The target is an ANTAR domain-containing protein from Actinoplanes, possibly just one domain of it.

Target sequence: MREMTAEKAATEIRQAYGTWKTQGGEGWMRTVEIFRRADLSLDEAAAGVRHLLRTEPTFTAAHDPARLEQTEDDRACQIPLGRDTVGLVVWG

The binder is a nanobody, numbered sequentially along its chain, that starts as: EVQLVESGGGLVQAGGSLRLSCAASGSISSINSMGWYRQAPGKQRVVVASINSAGVIHYSNSVKGRFTISRDNAKNTVYLQMNSLKPEDTAVYYCWLLDSDLDWYWGQGTQVTVSS

This is the structural model for those sequences.
Amino acid sequence: MREMTAEKAATEIRQAYGTWKTQGGEGWMRTVEIFRRADLSLDEAAAGVRHLLRTEPTFTAAHDPARLEQTEDDRACQIPLGRDTVGLVVWG
Amino acid sequence: EVQLVESGGGLVQAGGSLRLSCAASGSISSINSMGWYRQAPGKQRVVVASINSAGVIHYSNSVKGRFTISRDNAKNTVYLQMNSLKPEDTAVYYCWLLDSDLDWYWGQGTQVTVSS
């Protein structure tokens, strides 16, 4: 049985960001890049982002105003947070 | 309930400077982060800059080196100092806030117009 805690999801997101950076990523990472590099459901990613926002001073999340009709992948990868979504993340 | 009020927008010549302010008021929980995004005419909104409660700052590449974000924690206010302004910086600038309860708030926007 798979157990995915918020802390473990947060670790997966951090690792995805690190990998993306080594592959040439610059600036803010689109959240689709998390799901390309980590086996997370949308709910698991949301829990991970919430954990990171509460525990990691160098982590920042932002709404991405990307047009949802551009790709289904971008739309499917917007992470719920409060009354809106996170589409961009970055570590400092 | 939190309200965000932007000020400091206006018309400026290319090469000039403006300073935007965004004051948060109301029943404010602790602030996780604040920042700015902008929407140029006919363009989608983009993130410009952010600053979090630990003082960690991020800029978009298009403004890095020209814009400076700062905050006054006692006043729950964030500032955007915009130097070396270019016509492509013309946009409505919106303040945003994510509180410690992870709720989003948005300002009404302030117009910045940079003439050539």

The site spans the target's strands around Thr60, Leu81 and Val90, a helix bearing Arg50 and Leu53, and loops carrying Trp28, Pro57 and Arg83. The nanobody meets it with CDR2, CDR3 and part of its framework. All structures here are computed, as is every verdict on whether an edit helps, harms or spares binding. Each step edits the working design, the best so far, and is compared with it.

What does p.Val56Thr do in CDR2?

Val56 rests against the target's Thr58. The edit is predicted to leave the complex about as stable, and it is not kept. Threonine retains that contact and hydrogen-bonds to the backbone of target Pro57, but the extra bond brings no clear benefit.

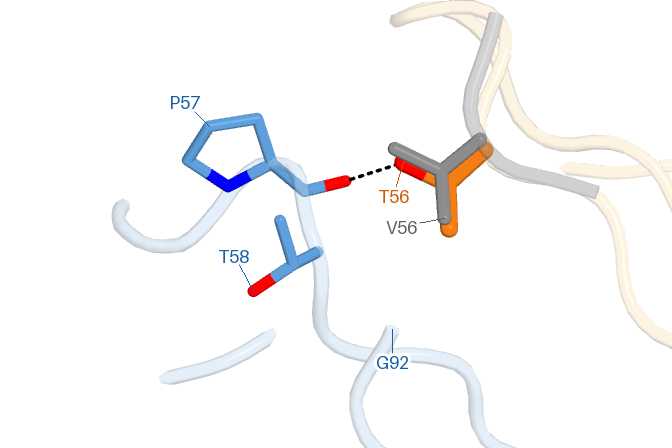
The site of p.Val56Thr near Pro57, Thr58 and Gly92, with the old side chain gray, the new one orange and target residues blue. In every panel, a dashed line is a polar contact in that particular model; only those that persist from model to model count as bonds in the text.

How does p.Val56Thr + p.His58Asn compare?

Beside Val56 on target Thr58, CDR2's His58 lies against target Trp28, Val90, Trp91 and Gly92. This pair is predicted to stabilize the complex and enters the working design. Asn58 keeps only Trp28 and Val90, while Thr56 bonds to Pro57's backbone and reaches Gly92. Since threonine alone made little difference, the smaller residue at 58 probably matters, perhaps by letting its neighbor settle.

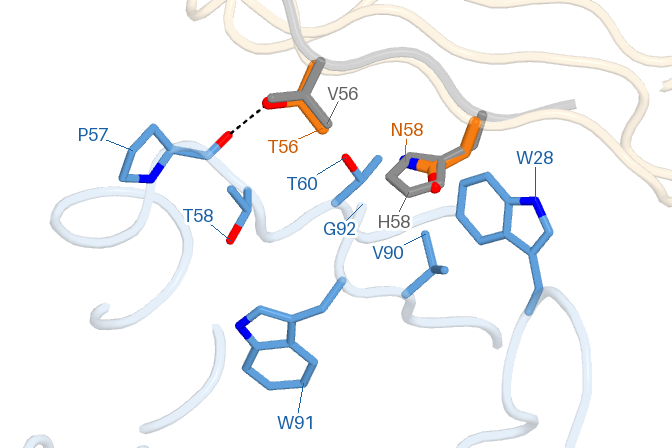
A view of p.Val56Thr + p.His58Asn with target Trp28, Pro57, Thr58, Val90 and Gly92.

What comes of p.Ser33Thr + p.Tyr105Asp?

Ser33 in CDR1 only grazes the target's Ala61, and Tyr105 in CDR3 only grazes its Arg83. Together the edits are predicted to stabilize the complex, so both are carried forward. Thr33 brushes target Thr60, and Asp105 forms a salt bridge with Arg83. Charge pairing is a plausible reason, though neither edit is tested alone.

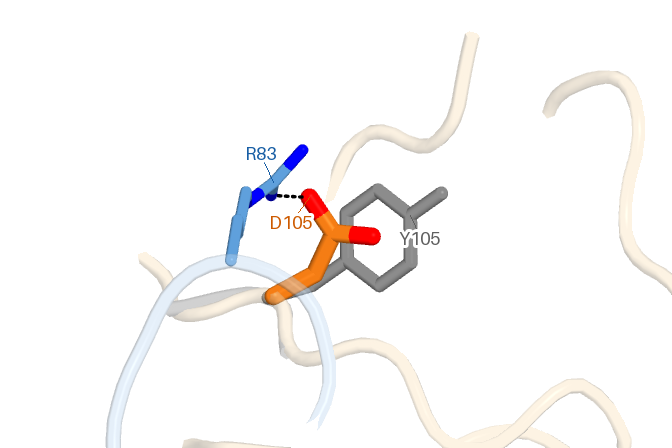
The p.Tyr105Asp edit beside target Arg83.

What happens in CDR2 with p.Ser50Arg + p.Thr56Gly?

Ser50 sits against target Trp28, while Thr56 bonds to the target's Pro57 backbone and touches Thr58 and Gly92. The step is predicted to destabilize the complex severely and is dropped. No reliable binding arrangement emerges, so there are no new contacts to read. Arginine may be too long here, and glycine gives up threonine's side chain altogether.

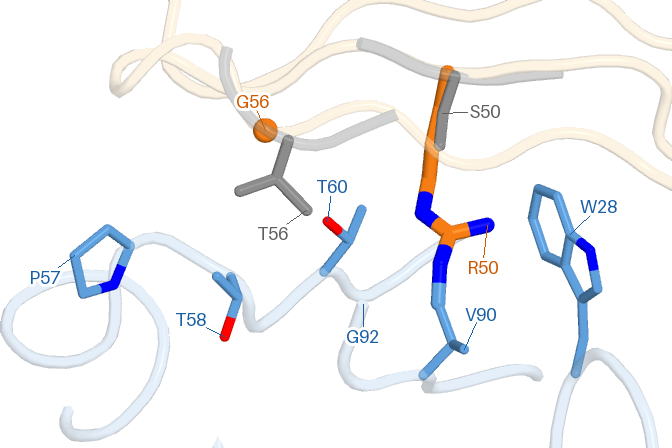
The positions of p.Ser50Arg + p.Thr56Gly near target Trp28, Pro57, Thr58 and Gly92.

And with p.Ser50Glu + p.Asn52Val?

Ser50 again starts on target Trp28, and CDR2's Asn52 hydrogen-bonds to the backbone of target Pro57. These edits are predicted to destabilize the complex greatly, and the working design stands. Glu50 bonds to Trp28 and both new residues touch target Thr60, but valine cannot make asparagine's bond. That loss, or a partly buried charge at 50, could be responsible.

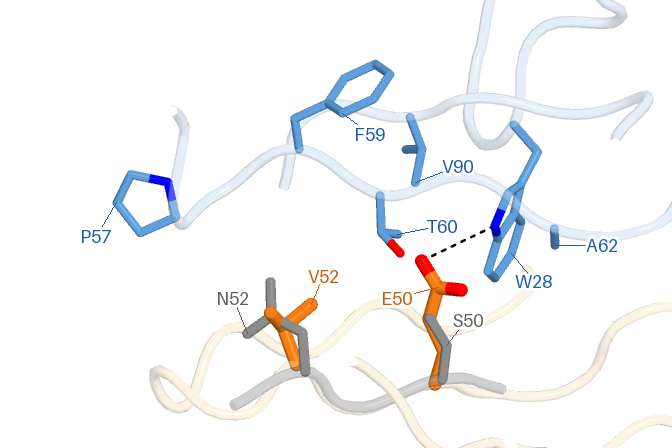
Target Trp28, Pro57 and Thr60 around p.Ser50Glu + p.Asn52Val.

Does p.Asp103Glu matter in CDR3?

Asp103 leans on the target's Arg83, making a salt bridge and a hydrogen bond to its backbone. Predicted stability is essentially unchanged, and aspartate stays. Glutamate preserves both polar interactions, suggesting that either acid can serve.

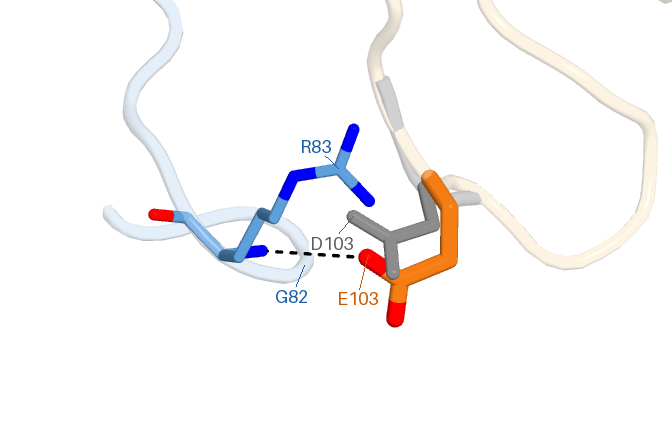
The p.Asp103Glu edit next to target Gly82 and Arg83.

What about p.Trp104Phe, one position along?

Trp104 covers target Ala62, His63, Leu81, Asp84 and Val86. It also bonds to Leu81's backbone and, through its own backbone, to Arg83. Phenylalanine is predicted to stabilize the complex and joins the working design. It touches the same patch without those hydrogen bonds. The smaller ring may simply fit better, although the contacts alone do not explain the gain.

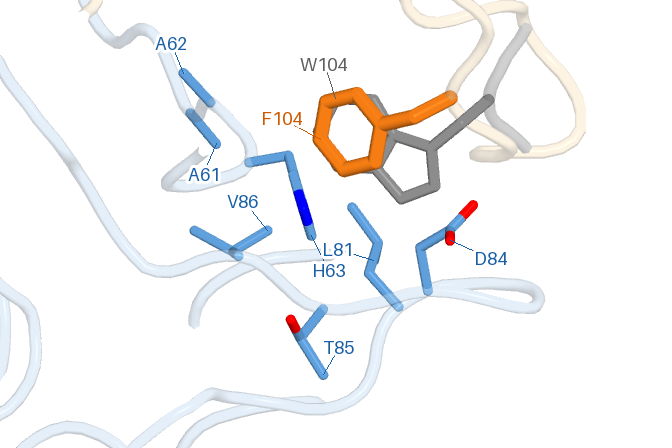
A view of p.Trp104Phe among target Ala62, His63, Leu81, Asp84 and Val86.

How does the design respond to p.Thr56Ser + p.Leu102Gln?

Thr56 holds the target's Pro57, Thr58 and Gly92. In CDR3, Leu102 lies on target Arg50 and Leu81 and shares a backbone hydrogen bond with Gly82. The pair is predicted to destabilize the complex and is set aside. Ser56 barely reaches threonine's partners, while Gln102 keeps leucine's. Looser packing at 56 or a polar group against Leu81 may account for it.

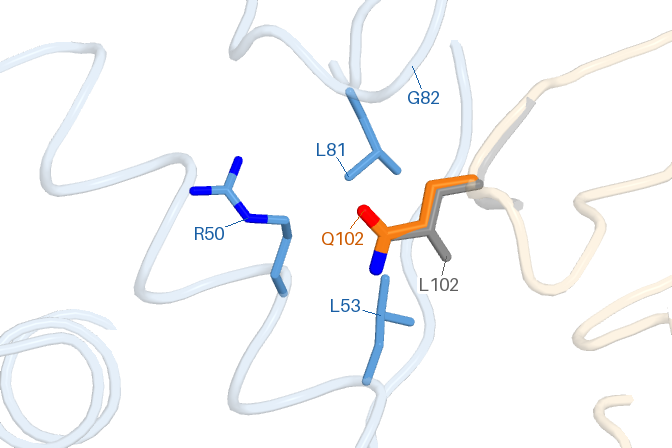
The p.Leu102Gln edit with target Arg50, Leu53, Leu81 and Gly82.

What follows from p.Asn32His + p.Ser50Asn?

Asn32 in CDR1 skims target Leu53, and Ser50 now only skims target Trp28 and Thr60. The edits are predicted to destabilize the complex sharply, so neither stays. His32 bonds to Leu53's backbone and Asn50 to Trp28, yet the binder's Val47, Asn61 and Phe104 lose hold of target Leu88, Glu26 and His63, respectively. The larger side chains may nudge the surrounding interface out of place.

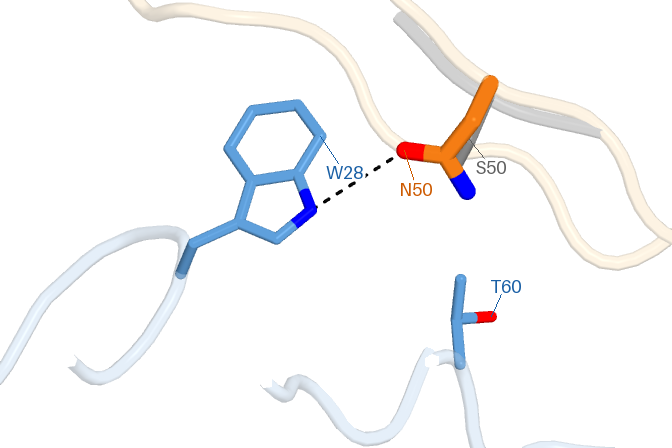
Target Trp28 and Thr60 beside p.Ser50Asn.

What is the effect of p.Ser50Asn + p.Phe104Asn?

Ser50 has its light contact with target Trp28 and Thr60, and Phe104 covers the patch around target Ala62, Leu81 and Val86. This combination is predicted to destabilize the complex and is discarded. The nanobody shifts, bringing Asn50 onto Ala62. Asn104 bonds to Leu81's backbone but packs only against target Asp84. A hydrogen bond seems a poor trade for the ring, though the edit at 50 may share the blame.

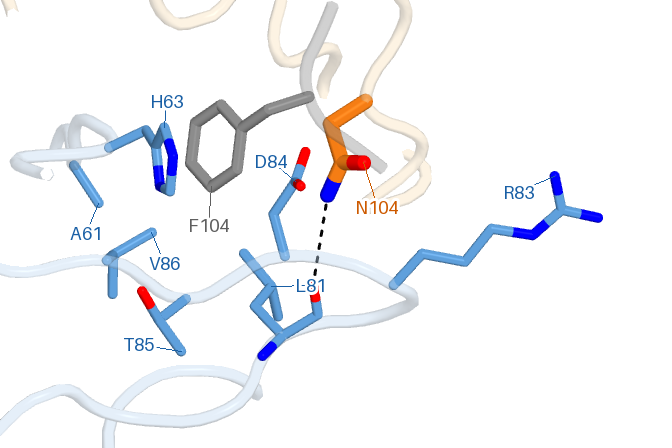
The p.Phe104Asn edit among target His63, Leu81, Asp84 and Val86.

How does p.Asn58Phe + p.Leu102Phe fare?

Asn58 touches target Trp28 and Val90, while Leu102 meets target Arg50, Leu81 and Gly82. The rings are predicted to destabilize the complex heavily and are not adopted. Phe58 spreads to target Thr60, Trp91 and Gly92. Phe102 reaches target Leu53 and Arg54 but loses the backbone bond to Gly82. The wider contact may reflect crowding at either position.

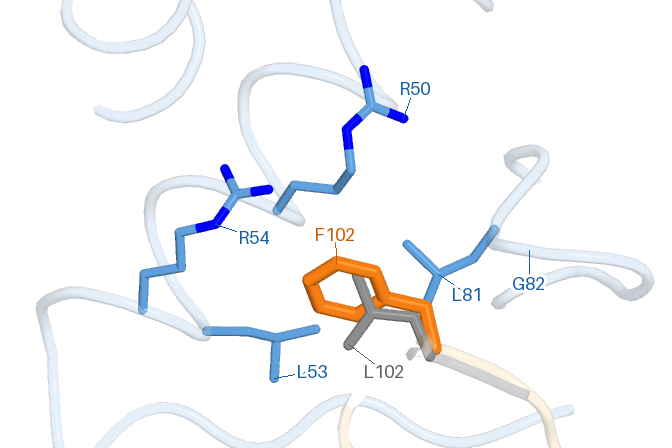
A view of p.Leu102Phe with target Arg50, Leu53, Arg54, Leu81 and Gly82.

What does p.Thr33Phe bring to CDR1?

Thr33 makes only glancing contact with the target's Thr60. A large destabilization of the complex is predicted, and threonine remains. Phe33 presses on target Leu53, Phe59 and Thr60, while framework Arg45 loses its backbone bond to target Ala66 and Val47 leaves target Leu88. The ring probably acts as a wedge, prying the framework away.

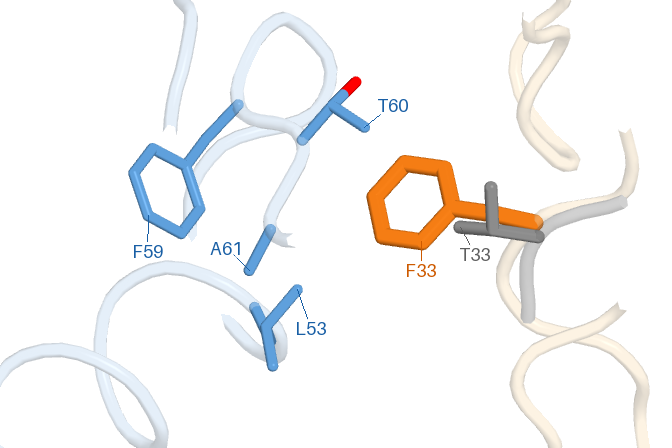
Target Leu53, Phe59, Thr60 and Ala61 around p.Thr33Phe.

Where does p.Asn58Leu + p.Asp103Glu lead?

Asn58 rests on target Trp28 and Val90, and Asp103 lies against target Arg83, bonding to its backbone. The step is predicted to destabilize the complex strongly and is left behind. Leu58 extends to target Thr60 and Gly92. Glu103 pairs with Arg83 but nears the like charge of target Asp84. Glutamate was neutral earlier, which points toward leucine, although that comparison predates Phe104.

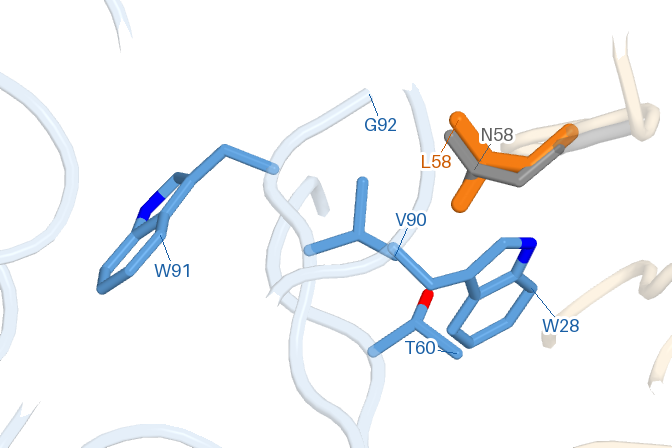
The p.Asn58Leu edit near target Trp28, Thr60, Val90 and Gly92.

What happens in CDR3 with p.Trp96Met + p.Leu98Thr?

Trp96 sits on the target's Ala62, and Leu98 on its Leu53 and Leu81. These edits are predicted to destabilize the complex substantially, and both are rejected. Neither replacement keeps a steady hold on the target, and framework Tyr37 and Arg45 come off target Pro65. The smaller residues likely leave nonpolar surface unfilled.

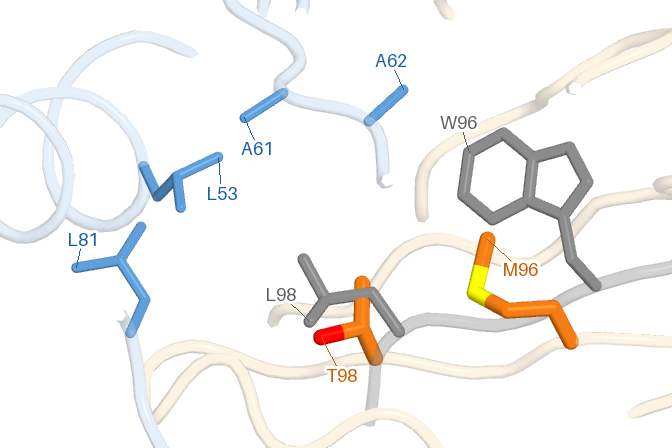
A view of p.Trp96Met + p.Leu98Thr with target Leu53, Ala62 and Leu81.

How does CDR2 take p.Asn52Thr + p.Tyr59Phe?

Asn52 bonds to the backbone of target Pro57, and Tyr59 just brushes target Trp28. The complex is predicted to be greatly destabilized, so the working design is unchanged. Phe59 brushes Trp28 as before, but Thr52 touches target Thr60 without the bond, and the binder's Ala54 leaves Pro57. As with valine earlier, losing that anchor is a reasonable suspect.

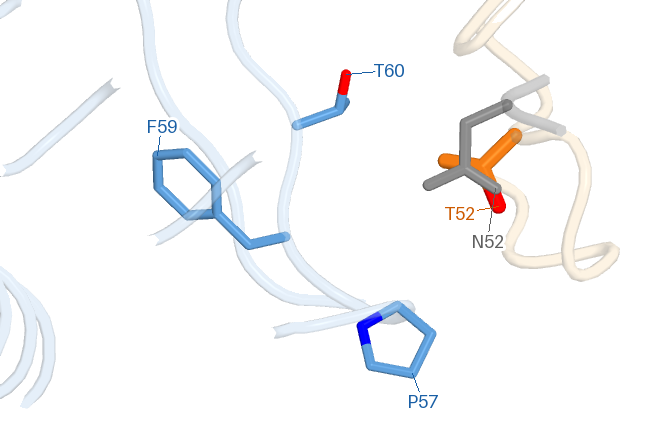
The p.Asn52Thr edit beside target Pro57, Phe59 and Thr60.

What does p.Trp96Ile do by itself?

Trp96 lies against the target's Ala62. Isoleucine is predicted to destabilize the complex severely and is not kept. Like methionine, it finds no lasting contact with the target. Being hydrophobic is apparently not enough here, and tryptophan's size and reach seem to matter.

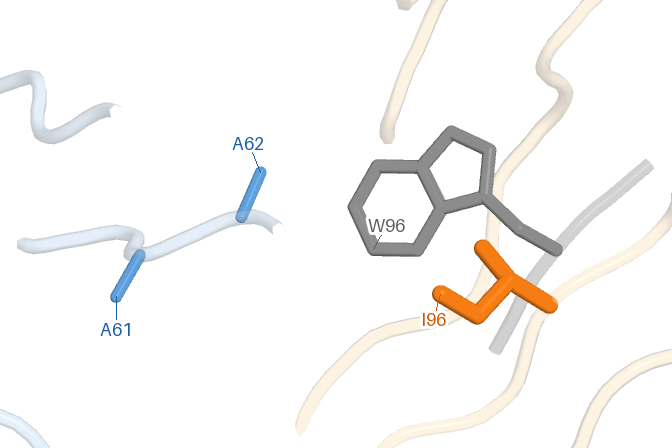
Target Ala61 and Ala62 next to p.Trp96Ile.

Which design comes out best?

It carries p.Ser33Thr + p.Val56Thr + p.His58Asn + p.Trp104Phe + p.Tyr105Asp. Its complex is predicted to be far more stable than the starting one, with a confidently modelled interface, although Asp105's salt bridge is not among its final contacts.

Final sequence: EVQLVESGGGLVQAGGSLRLSCAASGSISSINTMGWYRQAPGKQRVVVASINSAGTINYSNSVKGRFTISRDNAKNTVYLQMNSLKPEDTAVYYCWLLDSDLDFDWGQGTQVTVSS

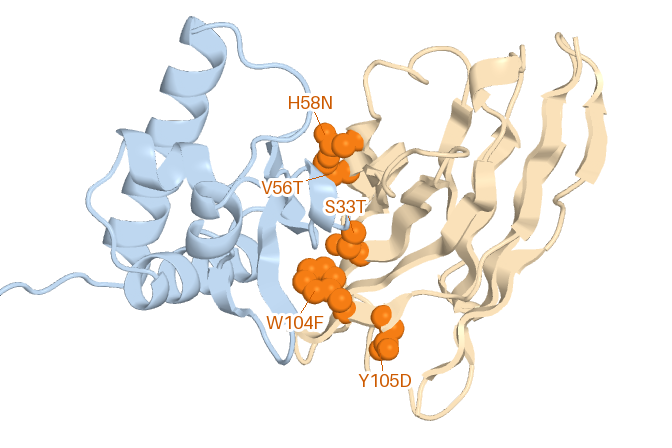
The whole final complex, with the target pale blue, the binder pale orange and side chains that differ from the start as orange spheres.

What does this target want from a binder?

The predictions favor a nonpolar CDR3, with Trp96 on target Ala62, leucines at 98 and 102 around target Leu81, and phenylalanine at 104 over Leu81 and Val86. An acid at 103 suits target Arg83, and another at 105 may help. In CDR2 they favor Asn52 and Thr56 bonding to the target's Pro57 backbone, with compact, polar Asn58 against Trp28 and Val90. Framework Tyr37, Gln44, Arg45 and Val47 complete the modelled interface around target Pro65, Glu69 and Leu88.

The clearest things to avoid are a bulky ring at binder position 33 and a smaller aliphatic residue at 96. Paired edits also caution against enlarging Ser50, replacing Asn52, trimming Thr56, putting larger hydrophobic residues at 58 or making 98, 102 or 104 polar. Extra contacts often accompany lower predicted stability here, so a side chain is best judged by how it fits with the rest of the interface.